# A nanobody against a Coemansia ACB domain-containing protein

Target sequence: MSFVITNEELKSLHADNPANEVKVAIETAATSDDDGSKQALLAKFLAASKEVTTLTKTPSNDVKLTLYALYKQGLGATPTKPGMLDFVGKKKYEAWEGKKNLKTDEAQQQYIDQVEELKKAEKI

Starting nanobody, numbered sequentially rather than by an antibody scheme: EVQLVESGGGVVQPGGSLRLSCVASRIIVRLTDIAWYRQTPGNQRDWLATIDPRFLDFYADSVKGRFTVSRDNAKNTVYLQMNSLRPEDTALYYCRDSSSGYWGQGTLVTVSS

Modelled complex:
């Protein structure tokens, strides 16, 4: 499988990112990306994932679970069941299962939209 | 074998504060969900807070706004900062690693008037 990373932000992230699933997501987006639109969307998605960590107003647990589910789905990951006594892991799994049928670009866009809503709330 | 060691428990007045520590070995706390639970005699362990690798911290409604979970990656330690403590917060406090399923042995917090 060949890929061509043409987006400058993704080149930097690909070179330096220690997380394997982020590297794979970049390589996947760069595969068969005729006009660079898949890479542009992924770059916005990854930027949103960094921006969300700078917010000062804490979102609800439900919004955090939605962000988790969209993040994992946007990276192209597949849900795995948590351990029996993992309370948050069960909530994460349930949320992610609810998003498993989203295509990666759909999940990426919904993640970006959710972060933008939180940024608007932060200003109010 | 994974080990989690809680510390920082003690006796405190209502309205007081304590910081609990969970020092881990044979796991890397930056790479897994670490959660705090508490237990009173005769009851199940109640989930309180979780910190995940992406800094998406989660809180039970009963402690939201009073308790804060945080992580020091260099010390491989997770903290539970407990403020505005109430007598009903009296319990044995545990940390748990999601990836291994292991628990610490607990640290006792007593809030007494």
């Amino acid at each position: 499988m060949s890929f061509v990373i043409t987006n400058e932000e993704l080149k930097s992230l690909h070179a330096d990112n220690p997380a394997n699933e982020v590297k794979v997501a970049i390589e996947t987006a760069a595969t068969s990306d005729d006009d660079g639109s898949k890479q542009a969307l992924l770059a916005k998605f990854l930027a949103a994932s960094k921006e969300v960590t700078t917010l000062t107003k804490t979102p609800s647990n439900d919004v955090k679970l939605t962000l988790y589910a969209l993040y994992k789905q946007g990276l192209g990951a597949t849900p795995t069941k948590p351990g029996m006594l993992d309370f948050v892991g069960k909530k994460k799994y349930e949320a992610w299962e609810g998003k498993k049928n989203l295509k990666t670009d759909e999940a990426q866009q919904q993640y970006i939209d959710q972060v933008e809503e939180l940024k608007k709330a932060e200003k109010i | 074998e994974v080990q989690l060691v809680e510390s920082g428990g003690g006796v405190v007045q209502p309205g007081g504060s304590l910081r609990l520590s969970c020092v881990a070995s044979r796991i890397i706390v930056r790479l897994t969900d670490i959660a705090w639970y508490r237990q009173t005699p005769g009851n199940q362990r109640d989930w309180l807070a979780t910190i995940d690798p992406r800094f998406l911290d989660f809180y039970a409604d009963s402690v939201k706004g009073r308790f804060t979970v945080s992580r020091d990656n260099a010390k491989n330690t997770v903290y539970l900062q407990m403020n505005s403590l109430r007598p009903e917060d009296t319990a044995l406090y545990y940390c748990r690693d999601s990836s291994s399923g292991y628990w610490g042995q607990g640290t006792l917090v007593t809030v007494s008037s």

All structures and outcomes here come from computation, and none from measurement.

## The CDR2 loop

What happens when the nanobody takes the replacements L56M and D57I?

Prediction: The mutant is a better predicted binder. L56 only grazed target K64 and Y68, whereas the flexible M56 settles against target K64 and L67. I57 gives up the aspartate's salt bridge to K64 but keeps the backbone hydrogen bond. Closer nonpolar contact may outweigh the lost charge pair, though neither replacement is tested alone. This mutant becomes the parent sequence.

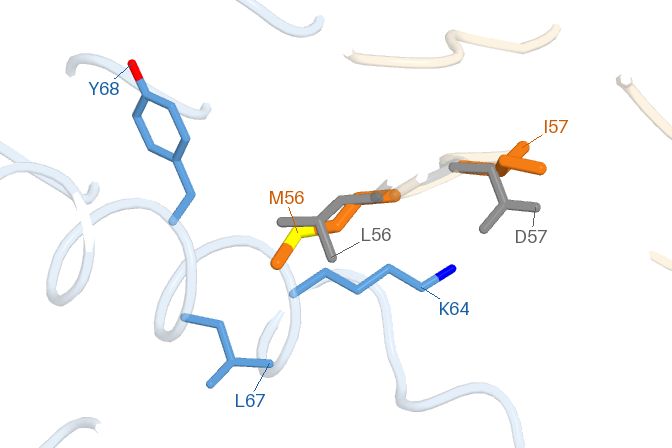
L56M and D57I beside target K64, L67 and Y68, with old side chains gray, new ones orange and target residues blue. Each close-up shows one of several predicted models, with close polar atoms joined by dashes; only those that persist from model to model count as bonds in the text.

How does F55L, one position earlier in the loop, fare?

Prediction: Predicted binding is about the same, and the parent sequence stays. Neither side chain touches the target steadily, which may explain why the ring is dispensable. Binder F58 and Y59 lose their contacts with target N61 at little apparent cost.

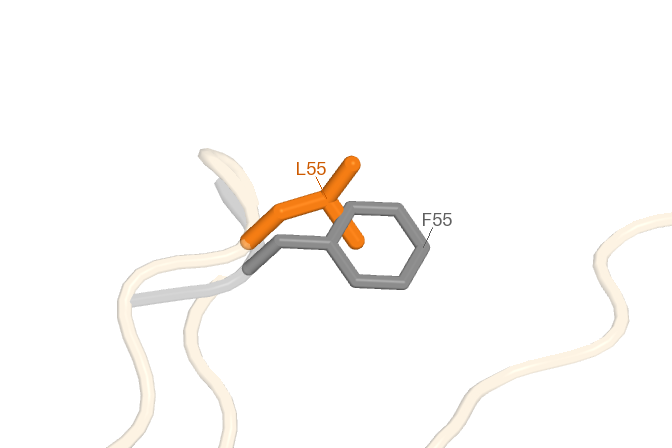
F55L, with no target residue near enough to draw.

## CDR1 and the loops around it

What does L31I do in CDR1?

Prediction: It is predicted to impair binding and is not kept. I31 reaches target A19, where leucine had no steady partner. Meanwhile, hydrogen bonds disappear between binder Y37 and the backbone of target F87, and between the backbone of binder Y59 and target N61. These shifts do not clearly explain the result.

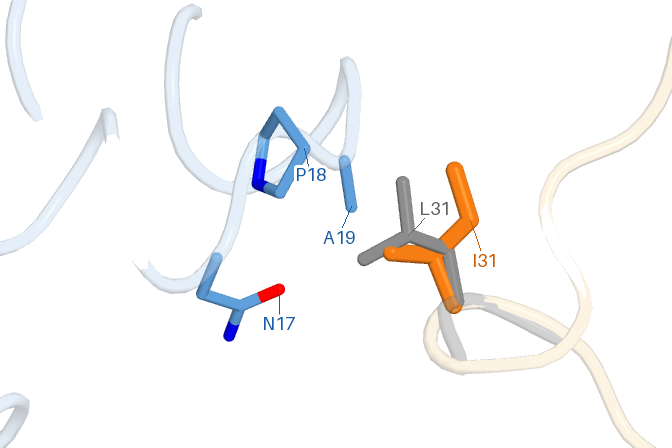
L31I near target N17, P18 and A19, with the old binder laid onto the new pose.

What about D52Q and F58D in CDR2, together with R96Y in CDR3?

Prediction: The mutant comes out far behind in the prediction. In the parent sequence, D52 forms a salt bridge with target K92, R96 rests against target D86, and F58 lies among target N61, K64, L65, V88 and K92. The mutant has no reliable placement, so its contacts are unknown. Losing both a charge pair and a well-surrounded ring is a plausible cause.

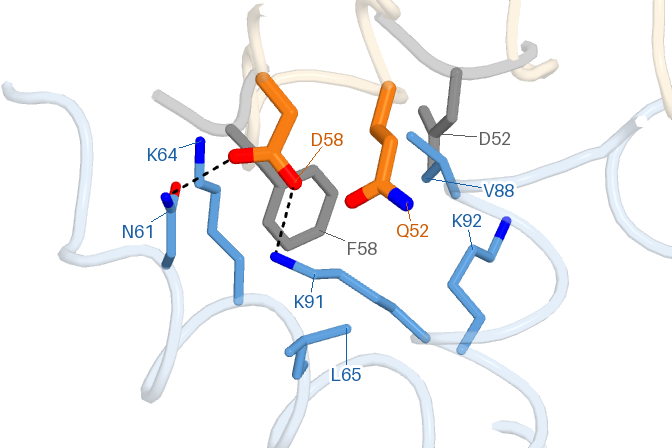
F58D and D52Q with target N61, K64, L65, V88, K91 and K92.

## CDR2 and its neighbors

How do D52A and Y59L work together?

Prediction: They are predicted to bind far worse, with no dependable model of the complex. Alanine cannot form the salt bridge to target K92. Y59 bonded to target N61 through its backbone, which leucine also has, so position 52 is the likelier but unproven culprit.

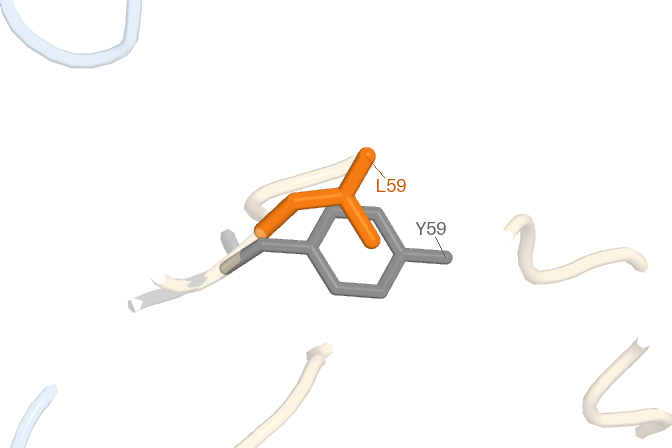
Y59L, with no target residue within drawing range.

What follows from D52I, R54Q and F58G?

Prediction: The result is a much poorer predicted binder, whose position on the target is uncertain. R54 had touched target S49 and Y71 and hydrogen-bonded to the S49 backbone, which the shorter glutamine may not reach. The charge at 52 and the ring at 58 also vanish, so the blame cannot be divided.

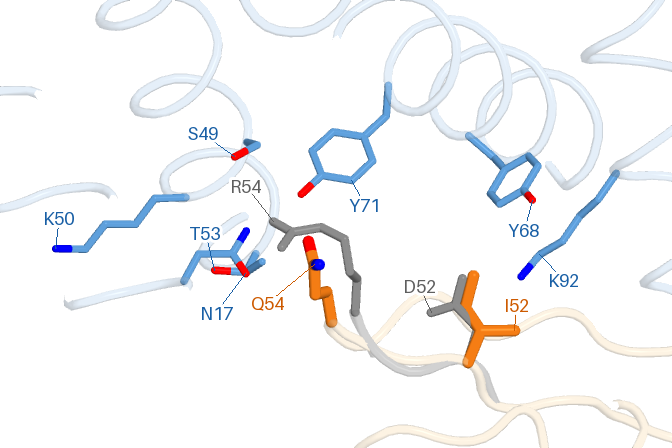
R54Q and D52I, laid onto the earlier pose, amid target N17, S49, K50, T53, Y68, Y71 and K92.

Where do M56L and I57N leave the design?

Prediction: The mutant is predicted to bind worse. L56 merely brushes target V52, K64 and L67, where methionine sat firmly against the latter two. N57 retains the backbone hydrogen bond to K64. Both designs with leucine at 56 and a polar residue at 57 trail the parent sequence, suggesting a preference for methionine, isoleucine or the pair.

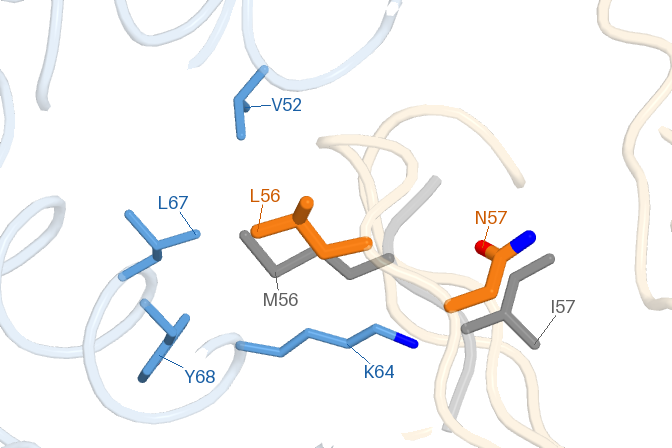
M56L and I57N beside target V52, K64, L67 and Y68.

## Across CDR2 and CDR3

What is the effect of R54K, F58L and R96P?

Prediction: They are predicted to impair binding severely, and no trustworthy arrangement emerges. Lysine keeps the charge but lacks the flat, hydrogen-bonding tip of the arginine that met target S49 and Y71. Leucine offers less surface than phenylalanine near target L65 and V88, and proline could distort CDR3 beside target D86. Any of these might matter.

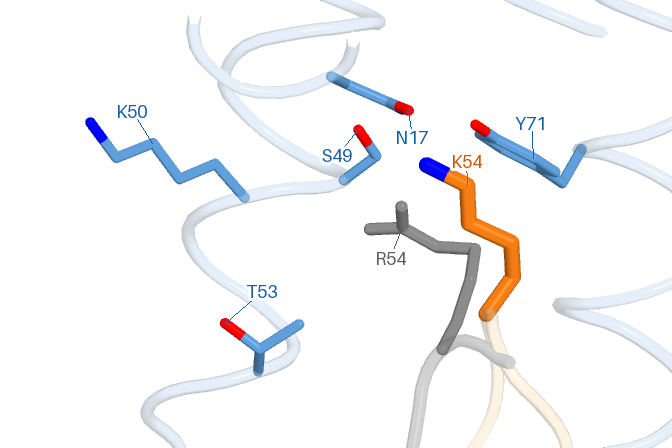
R54K, laid onto the earlier pose, near target N17, S49, K50, T53 and Y71.

And F58S with S98N?

Prediction: This pair falls far behind in the prediction, without a settled binding mode. Serine at 58 is probably too small and polar to cover target L65 and V88. S98 hydrogen-bonded to target D86, and whether asparagine could do so here is unresolved.

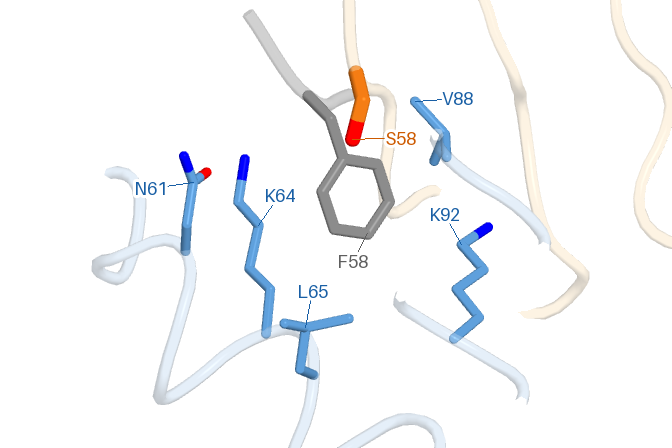
F58S with target N61, K64, L65, V88 and K92.

## Around target D86, V88 and K92

How does the nanobody respond to T32N in CDR1 and S98D in CDR3?

Prediction: It becomes a far poorer predicted binder and cannot be placed with confidence. T32 had no steady target partner. S98D swaps a hydrogen bond donor for a negative charge beside the acidic target D86, so repulsion is a reasonable guess, although T32N could affect loop shape.

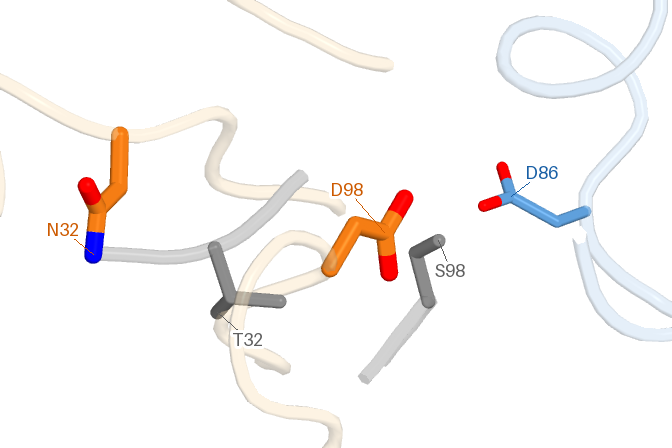
S98D and T32N, shown with target D86.

What comes of T50V and S98P?

Prediction: Predicted binding is much worse, and the new contacts cannot be read reliably. Binder T50 leaned on target V88, which the similarly sized valine could in principle also do. Proline cannot donate a hydrogen bond to target D86 and constrains the backbone, making it the more obvious suspect.

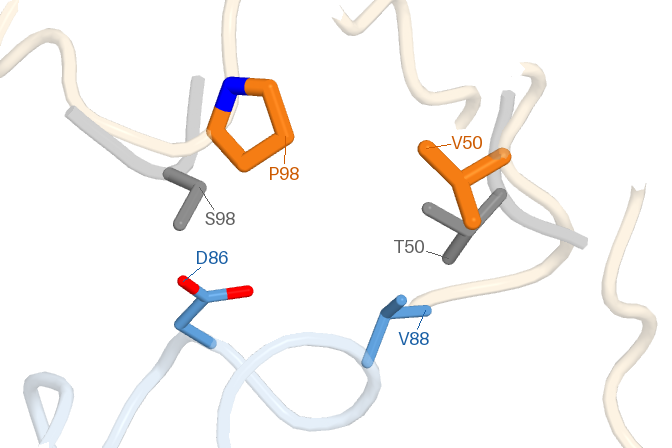
T50V and S98P with target D86 and V88.

What does D33E do by itself in CDR1?

Prediction: It is predicted to impair binding greatly, leaving no convincing complex. D33 formed a salt bridge with target K92. Glutamate has the same charge and just one more methylene group, so this site appears to demand precise reach as well as an acid.

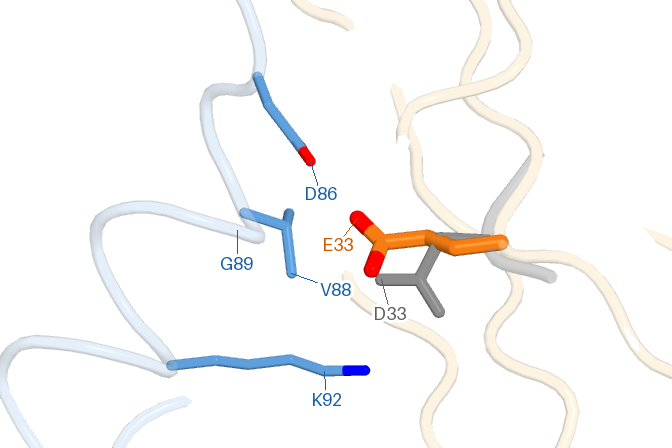
D33E, laid onto the earlier pose, near target D86, V88, G89 and K92.

## Along CDR2

How do T50F and R54Q compare with the parent sequence?

Prediction: They come out far behind in the prediction, with the docking uncertain. A bulky ring may not fit where threonine met target V88, and glutamine may miss the arginine's contacts with target S49 and Y71. Neither effect is isolated.

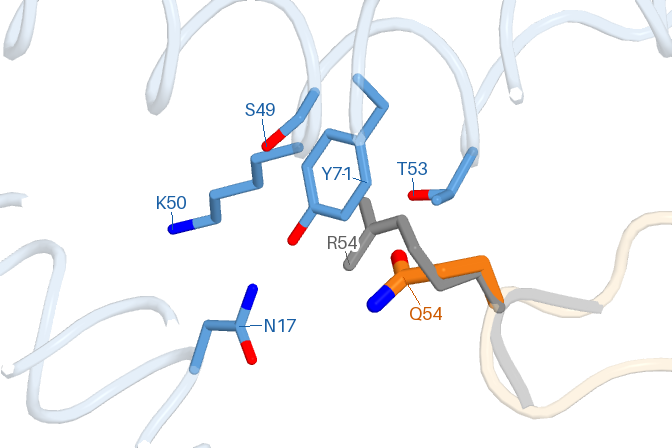
R54Q, laid onto the earlier pose, beside target N17, S49, K50, T53 and Y71.

What about F58Q alone?

Prediction: The mutant is predicted to bind far worse and finds no well-defined position. This single replacement shows that F58 matters in its own right. Its ring probably shields target L65 and V88, and the hydrocarbon stems of target K64 and K92, in a way a polar amide cannot.

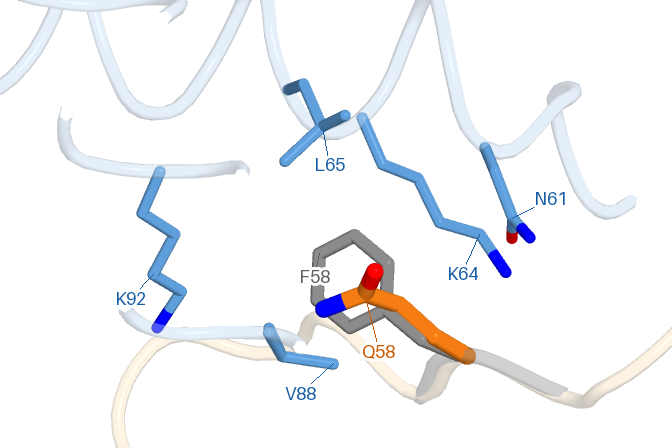
F58Q, laid onto the earlier pose, among target N61, K64, L65, V88 and K92.

What happens with D52E, F58L and Y59R?

Prediction: Together they make a much poorer predicted binder, with no credible fit. Glutamate lengthens the acid that paired with target K92, leucine removes the ring beside target L65 and V88, and arginine adds charge where the backbone bonded to target N61. Every mutant lacking D52 or F58 has fared badly, though D52 is never changed alone.

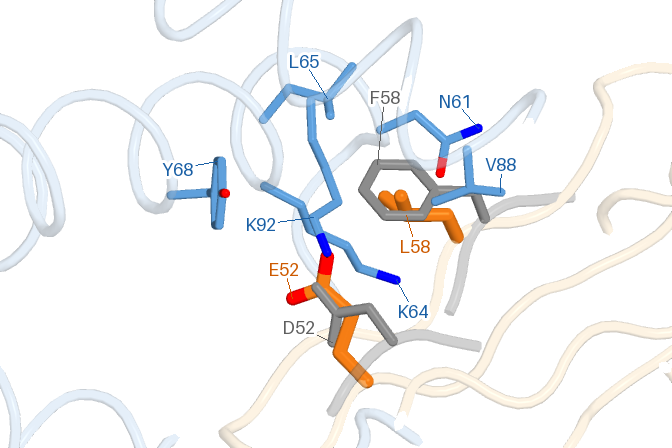
F58L and D52E with target N61, K64, L65, Y68, V88 and K92.

## CDR1 and the other loops

How does the combination of L31I, F55L and S98H fare?

Prediction: It is predicted to improve binding greatly and becomes the parent sequence. H98 keeps the serine's hydrogen bond to target D86 and also lays its ring against that residue. I31 now meets target P18 and A19, and L55 meets target T53, where their predecessors had no steady contact. Binder R30 gains contact with target P18 and a hydrogen bond to the target D16 backbone, while binder D52 takes over from F58 in nestling against target K92.

The Y37 and Y59 hydrogen bonds lost with L31I alone are lost here too, so they seem dispensable. Since L31I alone was unfavorable and F55L neutral, the gain probably involves H98, either directly or through cooperation with them.

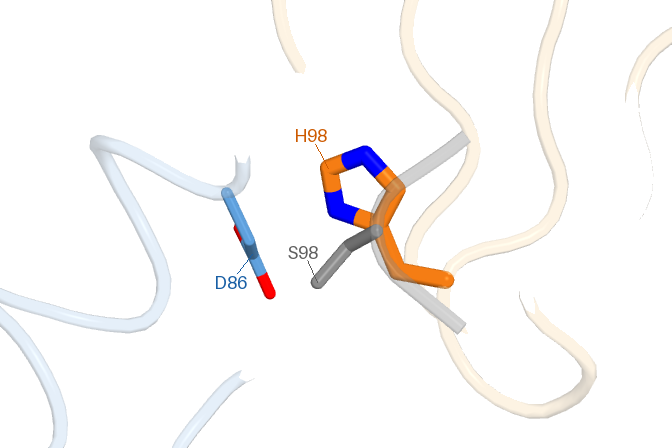
S98H beside target D86.

What does I28D do in CDR1?

Prediction: The mutant comes out ahead in the prediction and is kept. I28 had no steady target contact, D28 only skims target P18, and binder R30 loses its hydrogen bond to the target D16 backbone. The contacts do not explain the gain.

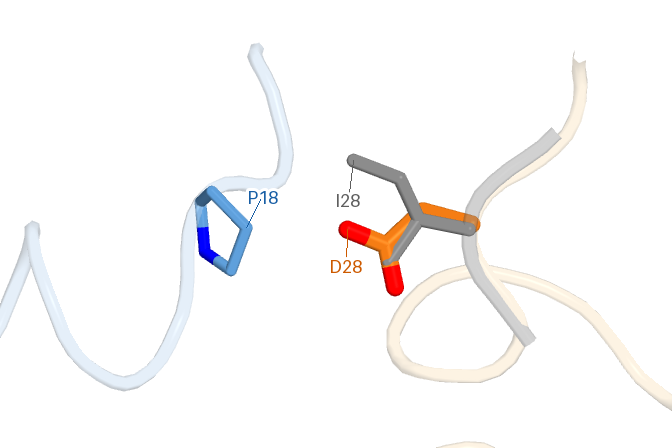
I28D near target P18.

## The whole interface

The best design carries I28D, L31I, F55L, L56M, D57I and S98H. It is a far better predicted binder than the starting nanobody, with a confidently modelled interface.

Best sequence: EVQLVESGGGVVQPGGSLRLSCVASRIDVRITDIAWYRQTPGNQRDWLATIDPRLMIFYADSVKGRFTVSRDNAKNTVYLQMNSLRPEDTALYYCRDHSSGYWGQGTLVTVSS

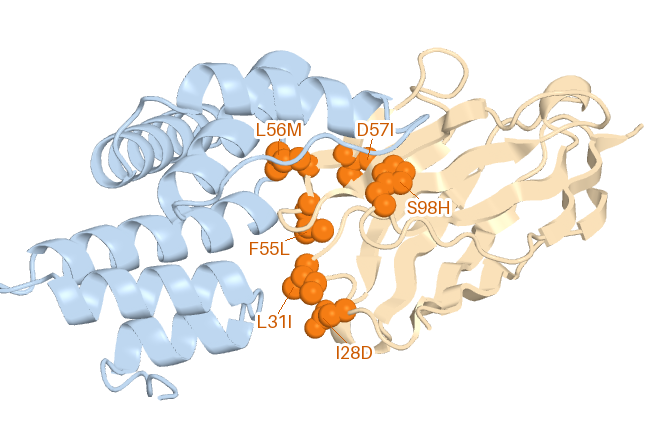
The final complex, with the target pale blue, the binder pale orange and side chains that differ from the start as orange spheres.

What does this target want from a binder?

The predictions favor an aromatic ring at binder position 58, against target N61, K64, L65 and V88, and short acids at 33 and 52, paired with target K92. Single replacements support F58 and D33, while the case for D52 rests on combinations. With similarly indirect support, they favor keeping the compact T50 beside target V88 and the long R54 beside target S49 and Y71.

Around this core, the predictions favor M56 with I57 near target K64, and a set comprising nonpolar I31 against target P18 and A19, L55 against target T53, and hydrogen-bonding H98 against target D86. Aspartate is preferred to isoleucine at 28. Binder Y37 and R96 complete the modelled interface with hydrogen bonds to the backbones of target L85 and M84, respectively.

They disfavor lengthening the acid at 33, putting a polar side chain at 58, and introducing L31I alone. More tentatively, they argue against replacing D52 or R54, adding bulk at 50, and placing an acid or proline at 98.